An arginine on a strand of the YggU family protein from Blumeria sits beside a short loop and an exposed isoleucine, putting positive charge right next to a greasy patch. This is the site our nanobody is modelled against. Every structure and every verdict on binding here comes from computation, with no experiment behind it.

The target sequence: MFTTPYRKISAIKYIGNRILLQCQIKTGVAMVRSGIISVSDDQVKIGVIAQPRDSEANSEVCRVLSELFKCPMSDVEIVRGHKSRVKRLAIMQIGVKWGDNVEKITTEIRNKLEQAVNK

The starting nanobody: EVQLVESGGGLVQPGGSLRLSCAASDYNFRSFDVGWYRQAPGKGREFVAAITDSGSTSYADSVKGRFTISRDNSKNTVYLQMNSLRAEDTAVYYCAAISVKDITSDYWGQGTQVTVSS

Residues are numbered sequentially along each chain, without an antibody numbering scheme. The arginine is the target's Arg18, met by the binder's Asp33 in CDR1 and Asp53 in CDR2. CDR2 also follows the target's Ile15, Gly16 and Asn17, while CDR3 lies across its Lys13, Leu20, Gln22, Arg80 and Arg88.

## Trial 1: Along CDR2

The binder's Thr52 grazes the target's Arg18, Asp53 forms a salt bridge with it, and Ser56 hydrogen-bonds to neighbouring Asn17. What is the expected affinity change for T52S/D53N/S56R?

A decrease. The variant has no reliable pose, so lost charge pairing with Arg18 is only a plausible cause.

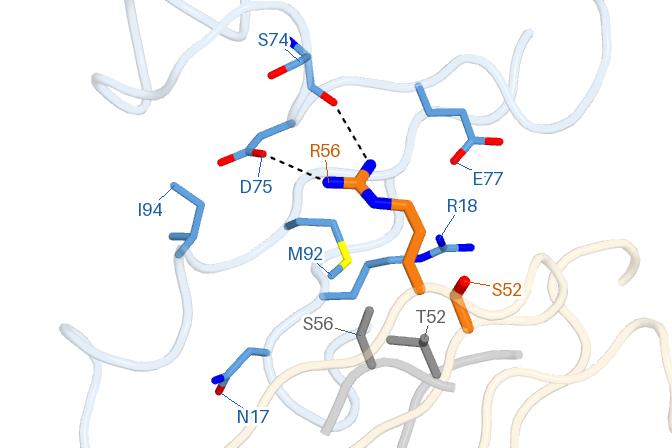
S56R and T52S near the target's Asn17, Arg18 and Met92, with old side chains gray, new ones orange and target residues blue. Only one of the repeated predictions is pictured each time, with dashes for its possible hydrogen bonds; the text counts only contacts that most of the models share.

## Trial 2: Tyrosine in CDR3

The binder's Ile98 rests against the target's Lys13, Ile15 and Leu20, and Thr104 brushes the target loop around Lys8. If I98Y/T104D were made, would binding suffer?

Yes, it is predicted to. No dependable pose emerges; tyrosine may be too bulky here, though the aspartate could also be responsible.

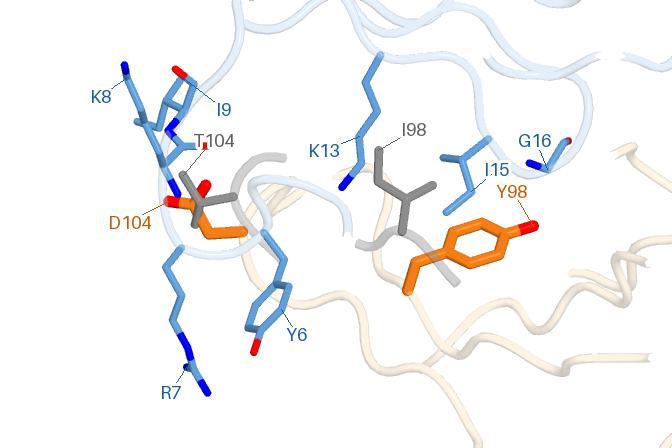
I98Y/T104D beside the target's Lys8, Lys13 and Ile15.

## Trial 3: Around the target's Lys13

In CDR3, Ile103 lies on the target's Lys13, Leu20, Gln22 and Arg88, and Asp106 pairs with that lysine. If the binder carried T52S/I103L/D106T, also trimming the lightly engaged Thr52, would binding strengthen?

No, predicted binding stays about the same. Ser52 meets the target's Arg18, Leu103 gains a backbone hydrogen bond with its Ser10, and Thr106 trades the salt bridge for a hydrogen bond. Gains and losses may cancel, and nothing is carried forward.

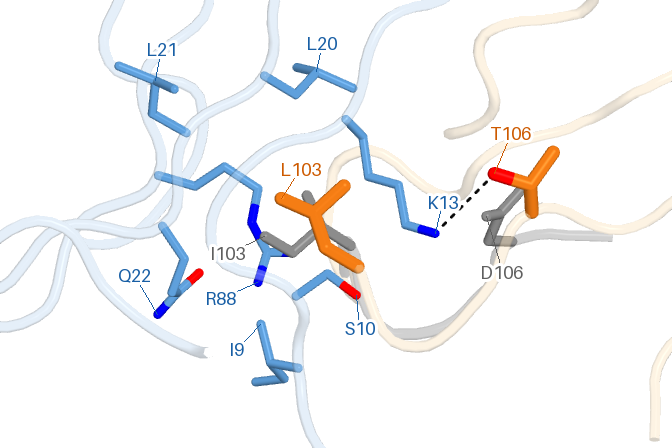
I103L and D106T with the target's Ser10, Lys13 and Leu20.

## Trial 4: Tryptophan in CDR3

The binder's Asp53 pairs with the target's Arg18, Val100 touches that arginine and Val79, and Ile103 covers the target's Leu20. How is affinity expected to respond to D53Q/V100W/I103L?

It falls, and the placement is uncertain. The missing charge and the large ring are both reasonable suspects.

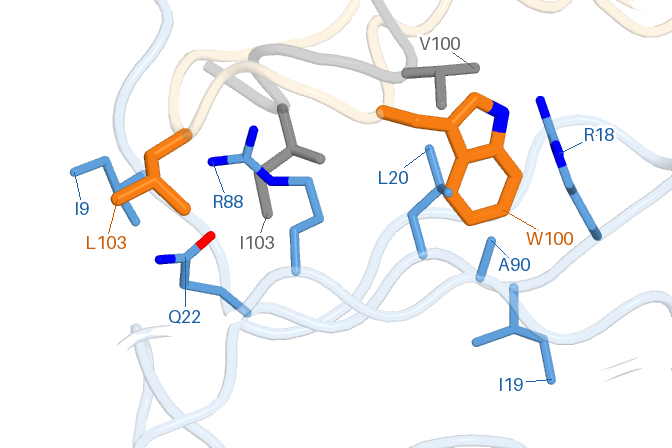
I103L and V100W, laid onto the earlier pose, near the target's Arg18, Leu20 and Arg88.

## Trial 5: Glycine in CDR2

The binder's Ile51 skims the target's Asn17, Ser56 hydrogen-bonds to it, and Thr104 sits lightly against the target's Lys8 loop. Would I51L/S56G/T104D hurt binding?

Yes, modelled binding weakens, with no trustworthy contacts to explain why. T104D has now appeared in two losses, though never alone.

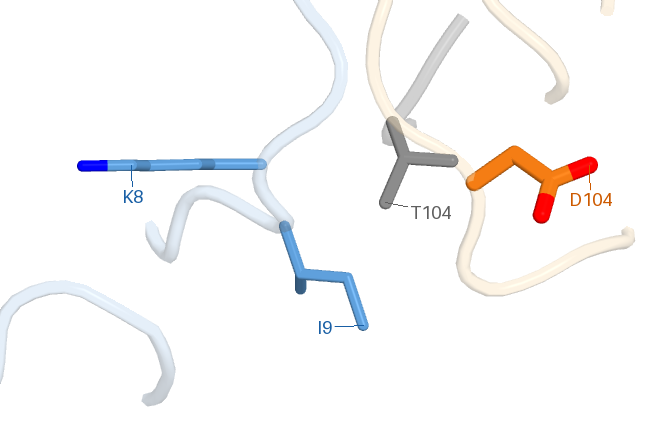
T104D beside the target's Lys8 and Ile9.

## Trial 6: Facing the short loop

In CDR2, Ala50 nestles against the target's Ile15 and Gly16, and Ser58 bonds to that glycine's backbone. In CDR3, Lys101 makes a backbone hydrogen bond to the target's Arg80. Would A50Y/S58T/K101E bind more strongly?

No, it is predicted to weaken instead. The pose is unresolved, but tyrosine could crowd a loop that alanine already reaches.

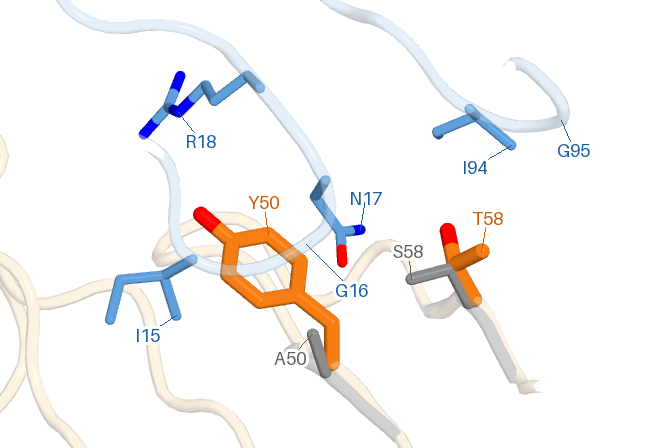
A50Y and S58T, laid onto the earlier pose, by the target's Ile15, Gly16 and Asn17.

## Trial 7: Greasier side chains

The binder's Ser58 bonds to the target's Gly16, Asp106 pairs with its Lys13, and Thr52 grazes its Arg18. What affinity change is expected from T52S/S58I/D106L?

A drop, with no settled pose. Isoleucine and leucine side chains cannot make the polar bonds they replace, which may account for it.

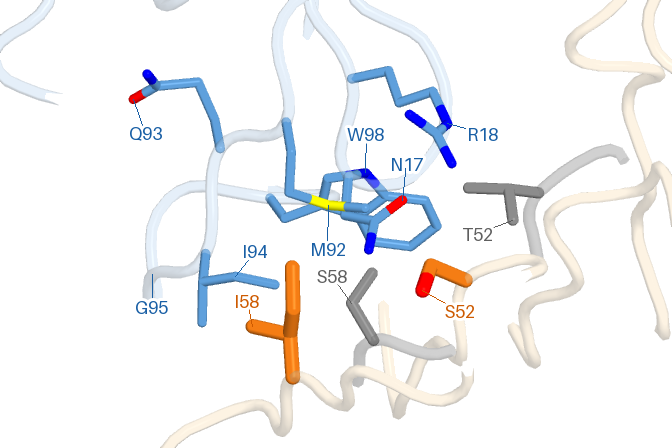
S58I and T52S near the target's Asn17, Arg18 and Ile94.

## Trial 8: CDR1 and CDR2 together

The binder's Asp33 pairs with the target's Arg18, Gly35 just reaches its Ile15, and Ser58 holds its Gly16. Would binding suffer with D33G/G35Y/S58R?

Yes, in the prediction, which cannot place the variant reliably. Removing an acid and adding an arginine probably suits this positively charged site poorly.

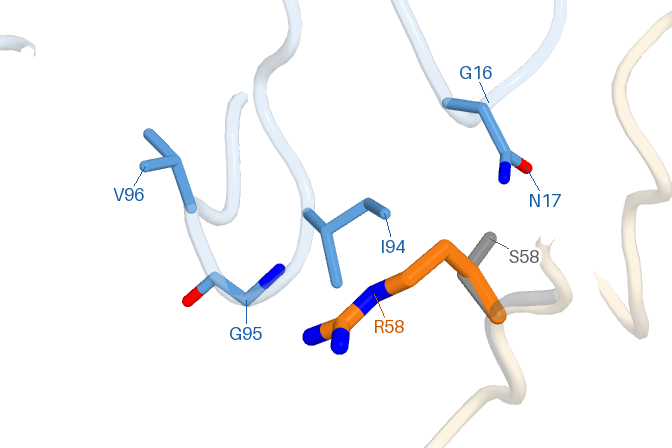
S58R, laid onto the earlier pose, near the target's Gly16, Asn17 and Ile94.

## Trial 9: A charge reversal

Ser31 in CDR1 has no lasting target contact, while the binder's Lys101 bonds through its backbone to the target's Arg80. Would S31N/K101D strengthen binding?

No, computed binding weakens. An acid near arginine sounds attractive, and without a dependable pose the result goes unexplained.

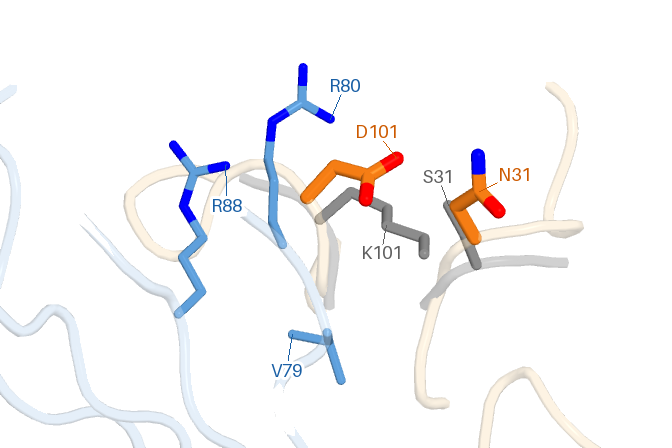
S31N/K101D with the target's Val79, Arg80 and Arg88.

## Trial 10: Charges across CDR3

The binder's Ser99 has no steady partner, Ile103 covers the target's Leu20 patch, and Asp106 pairs with the target's Lys13. What is the expected affinity change for S99R/I103E/D106E?

None to speak of, so the start remains the running best. Arg99 finds no partner and both glutamates make only glancing contact, suggesting that the old contacts at binder positions 103 and 106 are dispensable.

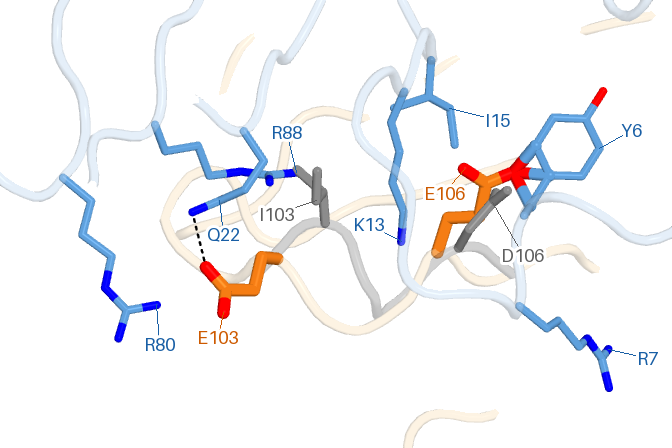
I103E and D106E near the target's Lys13, Gln22 and Arg88.

## Trial 11: Around the target's Ile15

The binder's Ala50 and Ile98 both press on the target's Ile15, and Gly35 brushes it. If G35L/A50S/I98N were made, would binding suffer?

Yes, it is expected to. No clear pose results, but more polar neighbours and a bulky leucine may fit poorly around that isoleucine.

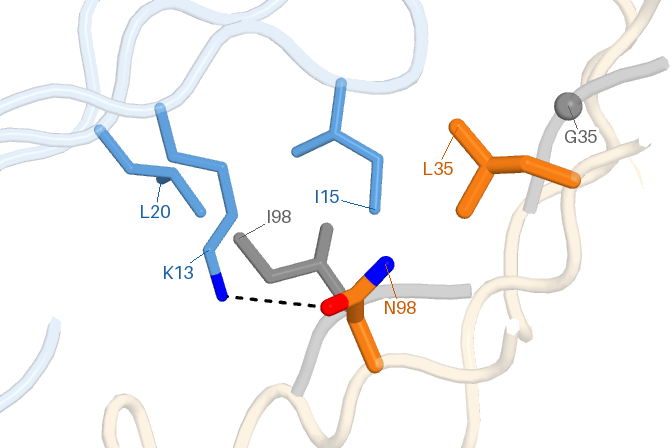
I98N and G35L by the target's Lys13, Ile15 and Leu20.

## Trial 12: Longer polar side chains

The binder's Ile51 skims the target's Asn17, Ser56 bonds to it, and Asp106 pairs with the target's Lys13. Would I51E/S56Q/D106Q tighten binding?

No, it loosens in the model, leaving no reliable contacts to read. Position 51 usually points into a nanobody's core, where glutamate could be disruptive.

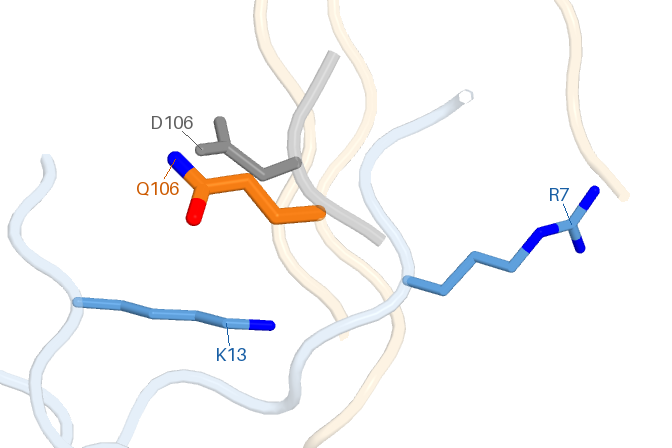
D106Q near the target's Arg7 and Lys13.

## Trial 13: An arginine and two aliphatic swaps

The binder's Ser56 bonds to the target's Asn17, while Ile98 and Ile103 share the target's Lys13 and Leu20. What is expected of affinity with S56R/I98V/I103L?

An increase, making this the running best. Arg56 keeps the backbone hydrogen bond and reaches the target's Met92 and Ile94. Val98 releases Leu20 but stays on the target's Lys13 and Ile15, and Leu103 touches what isoleucine did.

The arginine's long side chain may supply useful packing. It was also part of the loss in trial 1, however, so its companions matter.

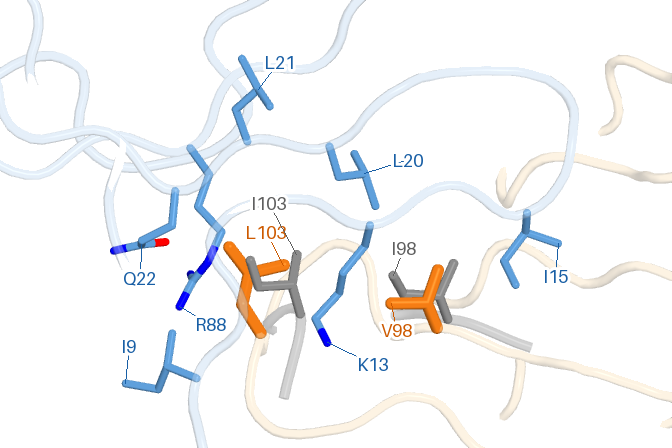
I103L and I98V against the target's Lys13, Ile15, Leu20 and Gln22.

## Trial 14: Moving an acid

In the new running best, Asp33 pairs with the target's Arg18, and Lys101 makes backbone bonds to the target's Arg80 and Arg88. Would D33V/K101D harm binding?

Yes, predicted binding suffers badly, and no convincing pose remains. Both variants lacking Asp33 have lost, which suggests that its salt bridge matters, although neither isolates it.

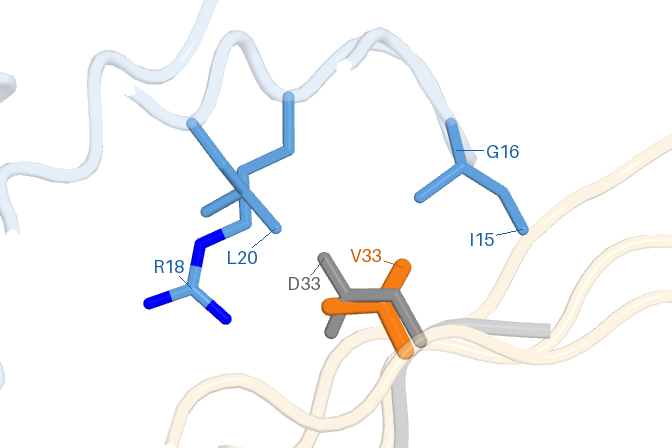
D33V beside the target's Ile15 and Arg18.

## Trial 15: Alanine in CDR3

The binder's Leu103 spans the target's Lys13, Leu20, Gln22 and Arg88, while Ser31 in CDR1 still lacks a steady partner. If the binder carried S31N/L103A, would binding get stronger?

Yes, it is predicted to, and both changes join the running best. Asn31 makes no lasting contact, and Ala103 keeps only Gln22. Elsewhere, the binder's Ser99 and Val100 gain backbone hydrogen bonds to the target's Arg88, and framework Arg45 gains one with the target's Val102, while Lys101 loses its bond to the target's Arg80.

A smaller side chain may let CDR3 settle so that its backbone does more of the work.

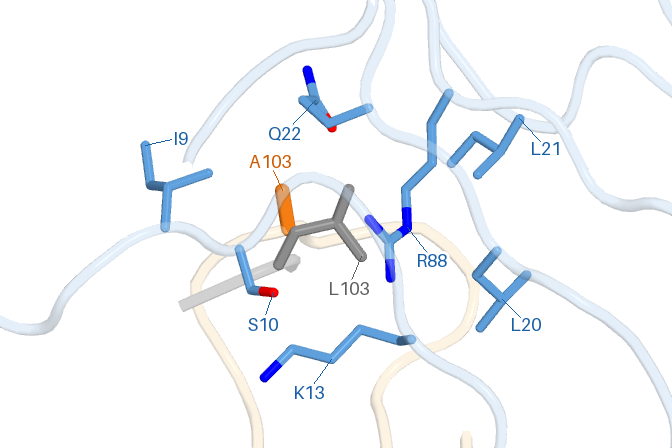
L103A with the target's Lys13, Leu20, Gln22 and Arg88.

## Trial 16: Positions 56, 101 and 103

The binder's Arg56 now leans on the target's Ile94, Lys101 grazes its Arg80, and Ala103 touches its Gln22. What is the expected affinity change for R56S/K101D/A103I?

A large decrease. Asp101 forms a salt bridge with Arg80 and Ile103 touches the target's Gln22 and Asp42, but Ser56 hardly reaches the target, and the binder's Arg45 loses its backbone bond. Undoing earlier changes at 56 and 103 seems to outweigh the new charge pair.

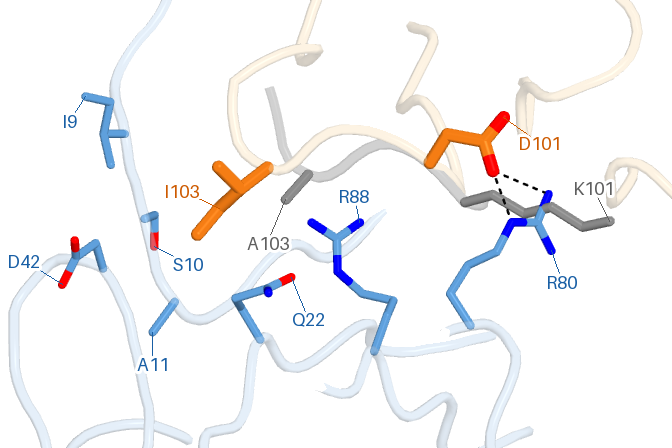
A103I and K101D near the target's Gln22, Asp42 and Arg80.

## Trial 17: Small polar swaps

The binder's Ser58 hydrogen-bonds to the target's Gly16 and Asn17, Lys101 only skims its Arg80 region, and Thr104 has no steady contact. Would binding suffer with S58N/K101D/T104S?

No, predicted binding actually improves, and all three changes enter the running best. Asn58 keeps the Gly16 bond and rests on the target's Asn17 and Ile94. Asp101 pairs with Arg80, and Ser104 makes a backbone bond to the target's Lys13. The binder's Asp102 also gains a backbone bond to the target's Arg88, although framework Phe47 loses its own with the target's Asp100.

K101D has appeared in three losing variants, so any benefit from its salt bridge probably depends on the surrounding residues.

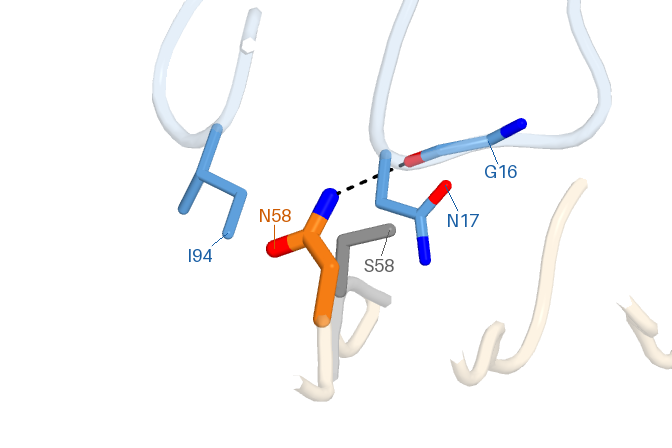
S58N beside the target's Gly16, Asn17 and Ile94.

## Trial 18: Neighbours in CDR2

The binder's Thr52 now lies against the target's Asn17 and Arg18, and Asp53 pairs with that arginine. Would T52S/D53N make binding stronger?

No, it is computed to weaken sharply. Ser52 retains only Arg18, Asn53 offers a hydrogen bond in place of the salt bridge, and the binder's Ala50 slips off the target's Ile15. Since T52S was tolerated in trial 3, the lost charge is the likelier cause.

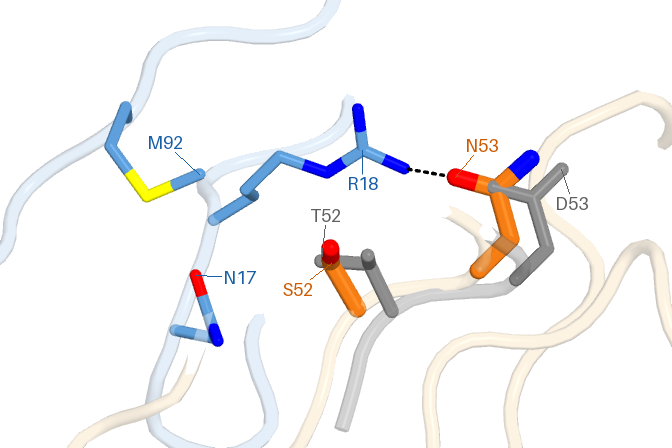
T52S/D53N with the target's Asn17, Arg18 and Met92.

## Trial 19: CDR2 and CDR3 together

The binder's Asp53 pairs with the target's Arg18, Ser54 has no steady partner, and Ala103 touches the target's Gln22. What affinity change is expected for D53N/S54T/A103L?

A steep decrease. Asn53 again manages only a hydrogen bond, and Thr54 stays unengaged. Leu103 contacts the target's Ser10, Lys13, Leu20 and Arg88, but the binder's Ser99 and Asp102 lose their backbone bonds to Arg88 as Asp101 gains one. Both the neutralised acid and the rearranged CDR3 may contribute.

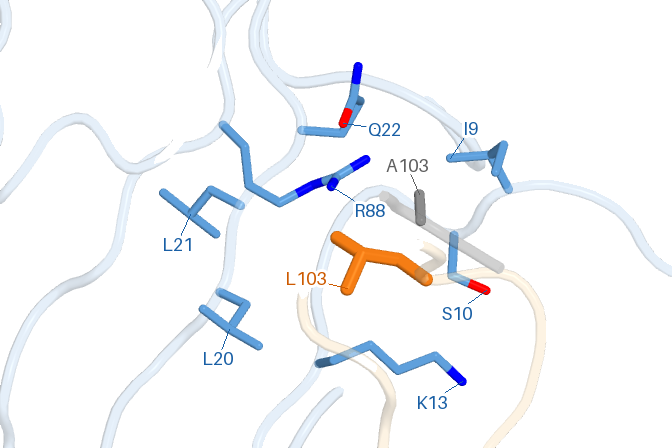
A103L near the target's Ser10, Lys13, Leu20 and Arg88.

## What this target wants

The overall best is the design from trial 17, carrying S31N/S56R/S58N/I98V/K101D/I103A/T104S relative to the start. It is predicted to bind far better than the starting nanobody, with moderate confidence in the modelled interface.

Its sequence: EVQLVESGGGLVQPGGSLRLSCAASDYNFRNFDVGWYRQAPGKGREFVAAITDSGRTNYADSVKGRFTISRDNSKNTVYLQMNSLRAEDTAVYYCAAVSVDDASSDYWGQGTQVTVSS

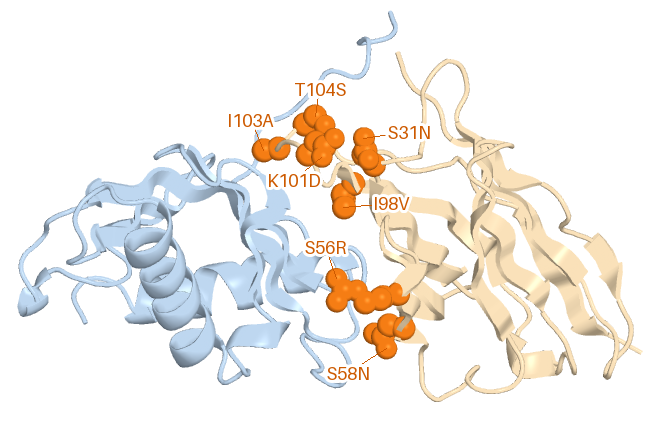
The final complex, with the target pale blue, the binder pale orange and side chains that differ from the start as orange spheres.

The predictions most consistently favor aspartates at binder positions 33 and 53, both paired with the target's Arg18. Every variant replacing either one loses, even with the similarly shaped asparagine at 53, though always alongside other changes. Around the target's Ile15, they favor compact binder residues: Gly35, Ala50 and an aliphatic side chain such as valine at 98. Further along CDR2, the preferred pairing is a long Arg56 reaching the target's Met92 and an Asn58 that can hydrogen-bond to the target's Gly16 backbone.

In CDR3, the favored combination has alanine at 103, serine at 104, aspartate at 101 facing the target's Arg80, and a backbone free to engage the target's Arg88. The binder's Asp106 keeps its salt bridge with the target's Lys13, but appears more negotiable than the acids at 33 and 53.

The predictions discourage bulky rings at binder positions 35, 50, 98 and 100, aspartate at 104, and a return to a larger side chain at 103 once alanine is in place. Each of these warnings is an inference from changes made in groups.